# A nanobody against ribosomal RNA large subunit methyltransferase H

A helix-borne phenylalanine is the most distinctive residue of this site on ribosomal RNA large subunit methyltransferase H, from the Terrabacteria group. The binder is a 126-residue nanobody. All structures and binding outcomes described here come from computational prediction, and none has been measured.

Target sequence: MKIKIICVGYLKQKPLNDLIADYKKQIKDITILEIPDEKELQGMKKEGEQILNKISKDEYVIALAIEGKKMTSEAFASVLDKVTTFQTPQITFIIGGSFGLSDEVKERSNMLLSFSDFTFPHQLMRLMLIEQIYRAISILKNHPYHK

Starting nanobody: QVQLQESGGGLVQAGGSLRLSCAASERNLIIHTVGWFRQGPGKEREFAAAILLSTGKTYYADSVKGRFTISRDNDKNTVYLQMNSLKPDDTAVYYCAATVYYSGGKYYDPGEYDYWGQGTQVTVSS

Folding the sequences together gives this model.
Amino acid sequence: MKIKIICVGYLKQKPLNDLIADYKKQIKDITILEIPDEKELQGMKKEGEQILNKISKDEYVIALAIEGKKMTSEAFASVLDKVTTFQTPQITFIIGGSFGLSDEVKERSNMLLSFSDFTFPHQLMRLMLIEQIYRAISILKNHPYHK
Amino acid sequence: QVQLQESGGGLVQAGGSLRLSCAASERNLIIHTVGWFRQGPGKEREFAAAILLSTGKTYYADSVKGRFTISRDNDKNTVYLQMNSLKPDDTAVYYCAATVYYSGGKYYDPGEYDYWGQGTQVTVSS
């Protein structure tokens, strides 16, 4: 299982970076890529192009979007297991910038994923995502982290 | 091995309706796009409709817009083509097709689809 997280924007908040780093150390084969955040809505297409340039044809792409599918931690773990067992070892997550994700990025995606109907800061979503990835791996290993 | 199976074809009077179904035999592959194509007598195979399973976004050929509706049932891994207000010109063999890859927006191109059904005949009489 190879994990890539593509994030729009640079995370500057040290407490969040430290927590993310702690989870990252516990996940084998994980990469986090940051894309420059555009200041205006028109830049969303440029962000989308930069994101798509980091993705090859054979990657399974999960984009975070509020209109995406909601699921339990167990269902999420099952998706990662099924994809990596039967389709591709490379799973790529996308977290958009302030204006969300372009239509092209969403159309490229194999799945849209939603954590909640709540709106969260993108920096906090990054932490929540890596924690849920770690939880999913723990479920698949029967590690006691998940209860 | 993925095998697609169409059903729901048949004979119908003009102005009538049919619903086609497309089911995949293999549940281990996660399909990105399902498309419906049709081939009328003496004609080339042409695009009718497509759905992106990630977003639910749908696309239609101009000749079927407003009359045909593509939809999915997530629980059964089945895609439907509801065909209303049928015309004799809609007479064709209807094929479902699927790909596990994003087509780059070329959902209308049969060359972008890796898996094909055997086809189901739709005949619209006057």
């Amino acid at each position: 299982m190879k994990i890539k997280i593509i994030c729009v924007g640079y995370l500057k908040q040290k407490p969040l970076n430290d927590l993310i780093a702690d989870y990252k150390k516990q996940i084998k084969d994980i990469t986090i890529l940051e894309i420059p955040d555009e200041k205006e809505l028109q830049g969303m297409k440029k962000e989308g192009e930069q994101i798509l340039n980091k993705i090859s044809k054979d990657e399974y792409v999960i984009a975070l979007a509020i209109e995406g599918k909601k699921m339990t931690s167990e269902a999420f773990a099952s998706v990662l297991d099924k994809v990596t067992t039967f389709q591709t070892p490379q799973i790529t997550f996308i977290i958009g910038g302030s204006f969300g994700l372009s239509d092209e990025v969403k159309e490229r995606s194999n799945m849209l994923l939603s954590f909640s109907d709540f709106t969260f800061p993108h920096q906090l979503m990054r932490l929540m995502l890596i924690e849920q990835i770690y939880r999913a791996i723990s479920i698949l290993k029967n590690h006691p982290y998940h209860k | 091995q993925v095998q697609l199976q169409e059903s729901g074809g048949g004979l119908v009077q003009a102005g009538g309706s049919l619903r086609l179904s497309c089911a995949a035999s293999e549940r281990n592959l996660i399909i990105h796009t399902v498309g419906w194509f049709r081939q009328g007598p003496g004609k080339e195979r042409e695009f009718a409709a497509a759905i992106l399973l990630s977003t639910g976004k749908t696309y239609y050929a101009d000749s079927v817009k407003g009359r045909f509706t593509i939809s999915r049932d997530n629980d059964k891994n089945t895609v439907y083509l509801q065909m209303n207000s049928l015309k004799p010109d809609d007479t064709a063999v209807y094929y479902c097709a699927a790909t596990v890859y994003y087509s780059g927006g070329k959902y209308y191109d049969p060359g972008e689809y890796d898996y094909w059904g055997q086809g189901t005949q739709v005949t619209v009489s006057s």

Residues are numbered sequentially along each chain, without an antibody numbering scheme. The target's Phe86 belongs to a helical stretch with Val79, Lys82, Val83 and Gln87, and the nanobody's CDR1 lies against this region and strand residue Tyr60. CDR2 faces the target segment from Lys106 to Asn110, while CDR3 reaches the target's Lys57, Asp58, Glu107 and Arg108. Each variant is made from the running best and compared with it.

## CDR3 and CDR1 on the target's helices

Y102K, in CDR3, ranks lower than the starting design. The binder's Tyr102 packs against the target's Glu107 and Arg108, whereas the lysine variant cannot be placed reliably. Lysine might pair with the glutamate, but it removes a flat ring and brings positive charge near the arginine, either of which could explain the decline.

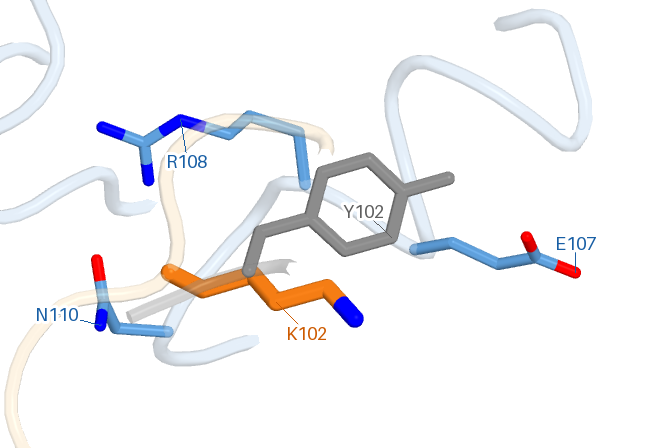
Y102K beside target Glu107, Arg108 and Asn110, with the old side chain in gray, the new one in orange and target residues in blue. In every panel, a dashed line is a polar contact in that particular model; the discussion ignores those that don't recur across predictions.

I30V, in CDR1, is predicted to be neutral and is not adopted. Like isoleucine, valine rests on the target's Tyr60 and forms a backbone hydrogen bond to Gln87, but it no longer reaches Val83. That lost contact appears to matter little on its own.

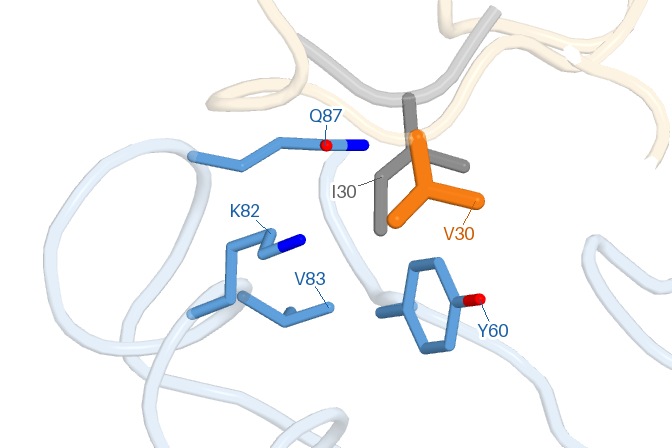
I30V with target Tyr60, Lys82, Val83 and Gln87.

L29R, also in CDR1, is predicted to be beneficial. Leucine only grazes the target's Gln87, while arginine packs along both Phe86 and Gln87 and hydrogen-bonds to the Phe86 backbone. A long side chain with a hydrogen-donating tip plausibly suits this spot because it can do both at once. The binder's Lys57 also gains packing against target Glu107. This variant becomes the running best.

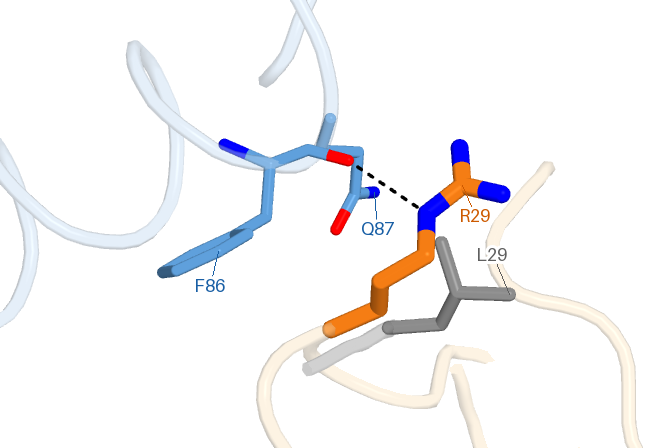
L29R with target Phe86 and Gln87.

## CDR2 and CDR3 around target Asn110

S54A+V100L+Y102W ranks about level with the running best and is not kept. In CDR2, Ala54 trades the serine's hydrogen bond to the target's Ser109 backbone for packing on Asn110 and Met111. In CDR3, Leu100 retains valine's packing on target Gln87 and its backbone hydrogen bond to Asn110, but loses the one to Gln87. Trp102 covers the same target residues as tyrosine, and the binder's Arg29 slips off Gln87. Individual gains and losses may be cancelling.

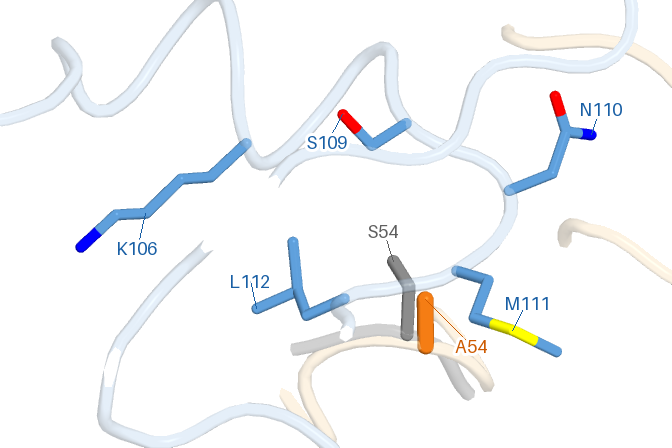
S54A, one of the three substitutions, with target Lys106, Ser109, Asn110, Met111 and Leu112.

Y102R is predicted to destabilize the complex strongly. The tyrosine's packing on target Glu107 and Arg108 gives way to an uncertain binding mode. Together with the lysine result, this suggests that a flexible, positively charged side chain is a poor substitute for the ring.

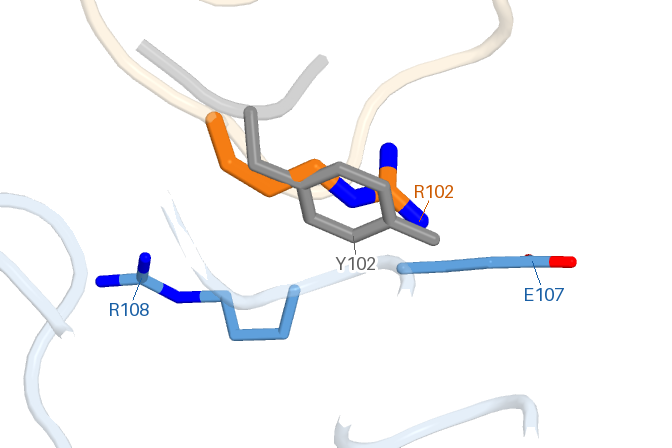
Y102R with target Glu107 and Arg108.

S54A alone is computed to be neutral, leaving the running best unchanged. The hydrogen bond to the target's Ser109 backbone disappears, and the alanine methyl group settles on Met111. A small polar contact and a small nonpolar one seem interchangeable here.

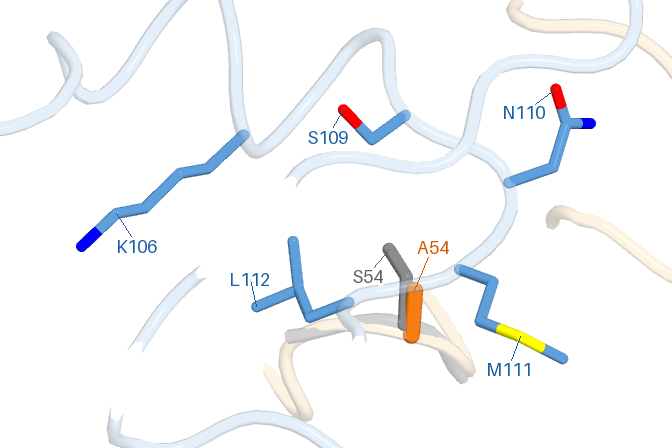
S54A with target Lys106, Ser109, Asn110, Met111 and Leu112.

V100H makes the nanobody much less likely to bind, by the model. Valine packs on the target's Gln87 while its backbone hydrogen-bonds to Gln87 and Asn110, and with histidine no dependable arrangement emerges. A rigid, polar ring may fit poorly where an aliphatic side chain lets the backbone approach closely.

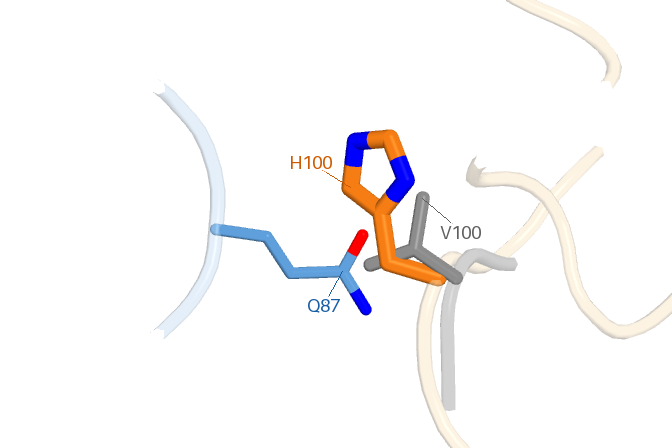
V100H with target Gln87.

S54L ranks lower. Serine bonds to the target's Ser109 backbone, but the leucine variant has no well-defined position on the target. Since alanine is tolerated without that bond, leucine's bulk is the likelier cause.

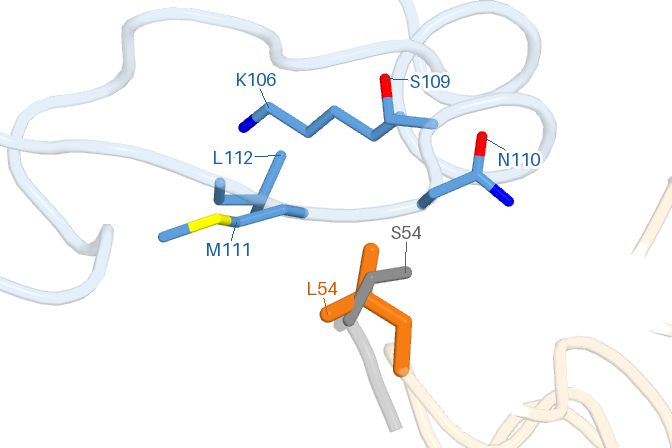
S54L with target Lys106, Ser109, Asn110, Met111 and Leu112.

## CDR1 at target Phe86

N28S is computed to be highly unfavorable. The binder's Asn28 lies against the Phe86 ring, and the serine variant yields no trustworthy placement. Serine may be too short to preserve that contact, or asparagine may help shape the loop.

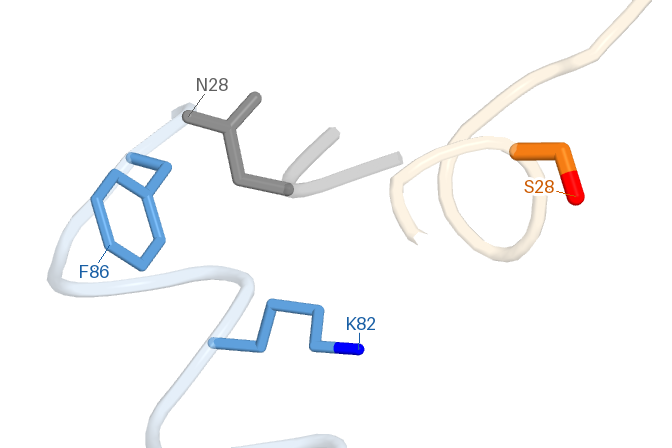
N28S, with the variant laid onto the earlier design's pose, near target Lys82 and Phe86.

## Binder position 54 and the surrounding loops

S54A+Y59S+V100L ranks higher and is carried forward as the running best. Ala54 again exchanges the bond to target Ser109 for packing on Met111. Leu100 keeps the packing on target Gln87 and the backbone bond to Asn110, giving up the bond to Gln87. In CDR2, Tyr59 only brushes target Glu107, and Ser59 makes no consistent contact. The binder's Arg29 also loses its packing on Gln87. These contacts do not explain the gain, and no single substitution can be credited.

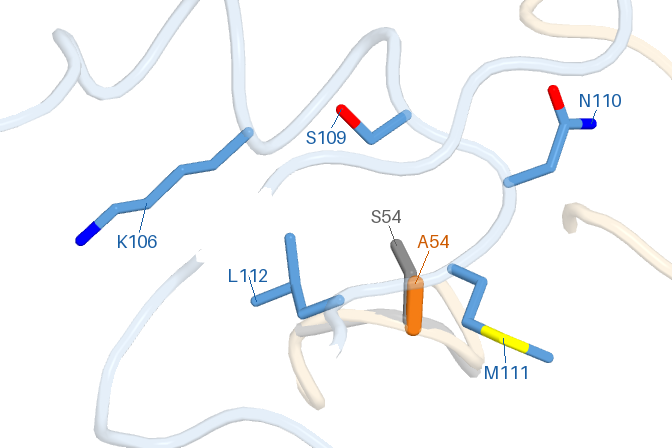
S54A, from the triple variant, with target Lys106, Ser109, Asn110, Met111 and Leu112.

A54M is predicted to be strongly deleterious. Alanine fits against the target's Met111, whereas methionine leaves the binding mode unresolved. As with leucine, the side chain is probably too large for the space.

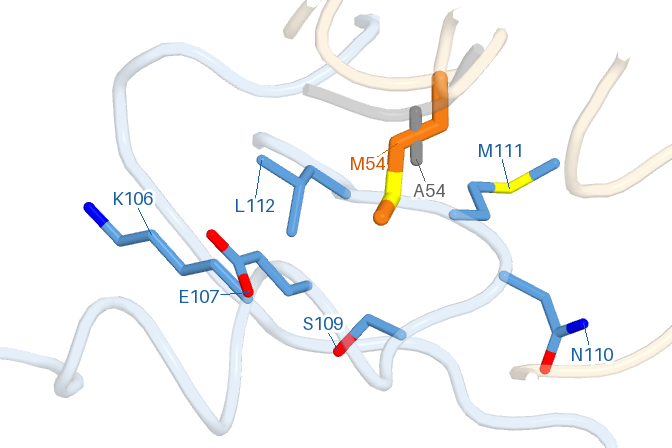
A54M with target Lys106, Glu107 and Ser109 through Leu112.

R29L+A54S+L100V ranks far lower. Leu29 forfeits the arginine's hydrogen bond to the target's Phe86 backbone and only skims Gln87. Val100 loses leucine's packing on Gln87 and backbone bond to Asn110, now making only glancing contact with both. Ser54 leaves target Met111, regains the Ser109 bond and packs on Asn110, while the binder's Tyr101 picks up target Lys57. This variant is the starting design with only Y59S, so that substitution is evidently not enough to sustain the earlier gains.

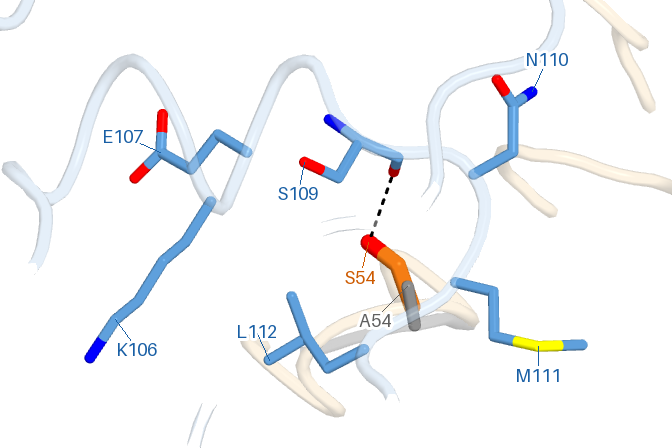
A54S, one of three reversions, with target Lys106, Glu107 and Ser109 through Leu112.

With A54R+Y101I+Y102F, binding is much less likely, by the model. In the running best, Ala54 touches target Met111, Tyr101 packs on Asp58 and hydrogen-bonds to the Gln87 backbone, and Tyr102 covers Glu107 and Arg108. The variant cannot be positioned with confidence. Crowding at position 54 would fit earlier results, but both tyrosine hydroxyls and one ring are also removed, so the causes cannot be separated.

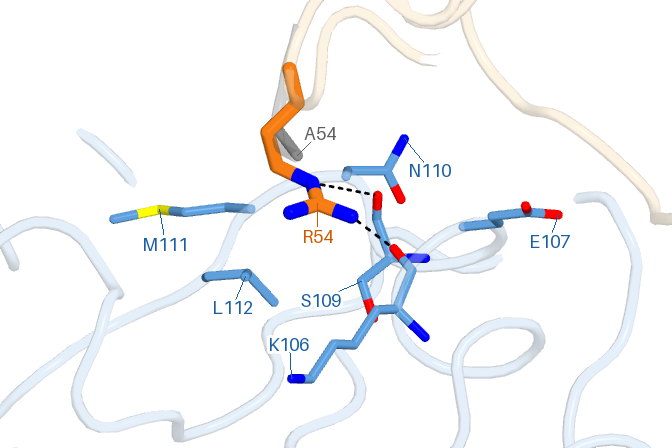
A54R with target Lys106, Glu107 and Ser109 through Leu112.

H32L+L52Y+A54W is also predicted to be strongly destabilizing. His32, in CDR1, hydrogen-bonds to the backbone of target Glu107 and Ser109 and packs on Asn110, while Leu52, in CDR2, rests on Glu107 and Ala54 on Met111. The variant settles into no clear orientation. A leucine side chain cannot make histidine's hydrogen bonds, and the two added aromatics may crowd the segment, though none of these effects is isolated.

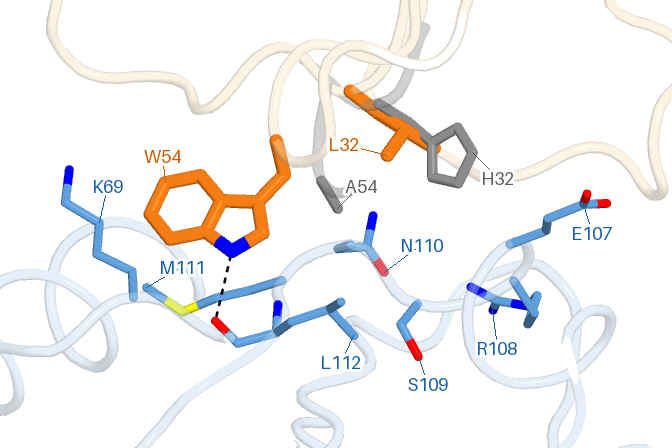
A54W and H32L with target Lys69 and Glu107 through Leu112.

## CDR1 and CDR3 around the target's helices

N28Y ranks far lower. Unlike asparagine on target Phe86, tyrosine finds no lasting contact, and its neighbors rearrange. The binder's Arg29 loses its bond to the Phe86 backbone and forms a backbone hydrogen bond to target Tyr60, while Ile30 loses both Tyr60 and Gln87. With a smaller and a larger replacement both unfavorable, asparagine may be needed to hold CDR1 in place.

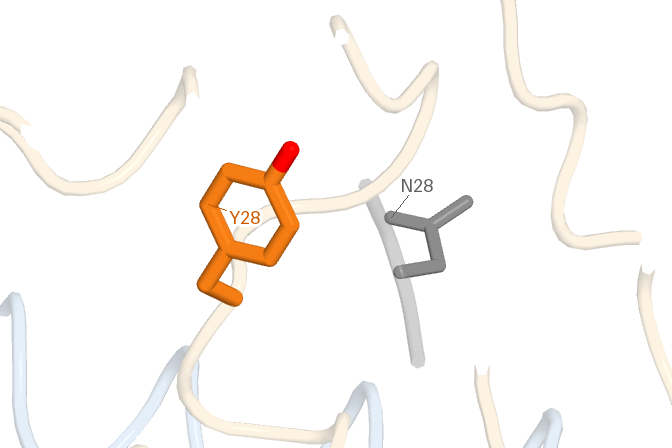
N28Y, with the old binder laid onto the new pose and no target residue close enough to be drawn.

I30Y is predicted to stabilize the complex and becomes the running best. Tyrosine preserves isoleucine's packing on target Tyr60 and its backbone hydrogen bond to Gln87, and extends onto Val79, Lys82 and Val83. The broad ring probably covers a largely nonpolar patch that isoleucine and valine leave partly open.

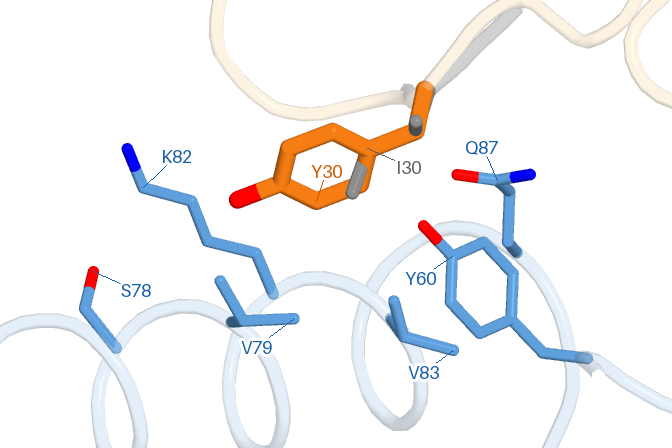
I30Y with target Tyr60, Ser78, Val79, Lys82, Val83 and Gln87.

Y102W alone is computed to be unfavorable and is not retained. Tyrosine spans the target's Glu107 and Arg108, while tryptophan here packs only on Arg108. An aromatic ring alone therefore seems insufficient, and its size or shape probably matters. This cost could have masked a benefit in S54A+V100L+Y102W, although the backgrounds differ.

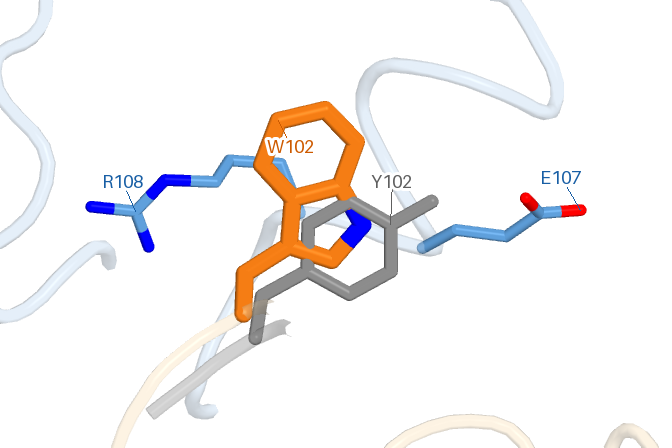
Y102W with target Glu107 and Arg108.

## The complete interface

The best design overall carries L29R+I30Y+S54A+Y59S+V100L. It ranks far higher than the starting nanobody, and its interface is predicted with moderate confidence.

Final nanobody: QVQLQESGGGLVQAGGSLRLSCAASERNRYIHTVGWFRQGPGKEREFAAAILLATGKTSYADSVKGRFTISRDNDKNTVYLQMNSLKPDDTAVYYCAATLYYSGGKYYDPGEYDYWGQGTQVTVSS

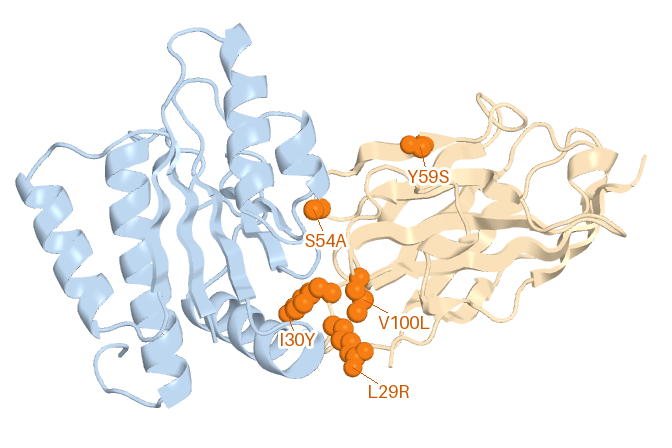
The whole final complex, with the target in pale blue, the binder in pale orange and side chains that differ from the start as orange spheres.

On the target's Phe86 helix, the predictions favor asparagine at binder position 28, a long hydrogen-bond donor such as arginine at 29, and tyrosine at 30 to cover target Tyr60, Val79, Lys82 and Val83.

Along target Lys106 to Met111, they favor a small residue at binder position 54, either alanine or serine, and tyrosine at 102 across Glu107 and Arg108. Position 100 suits an aliphatic side chain, with leucine supported only in combination. The binder's His32 and Tyr101 supply hydrogen bonds to the target backbone, Leu52 and Thr55 add packing, and Lys57 forms a salt bridge with Glu107, but none of these is varied alone.

The predictions argue against serine or tyrosine at binder position 28, bulky side chains at 54, histidine at 100, and lysine, arginine or tryptophan at 102.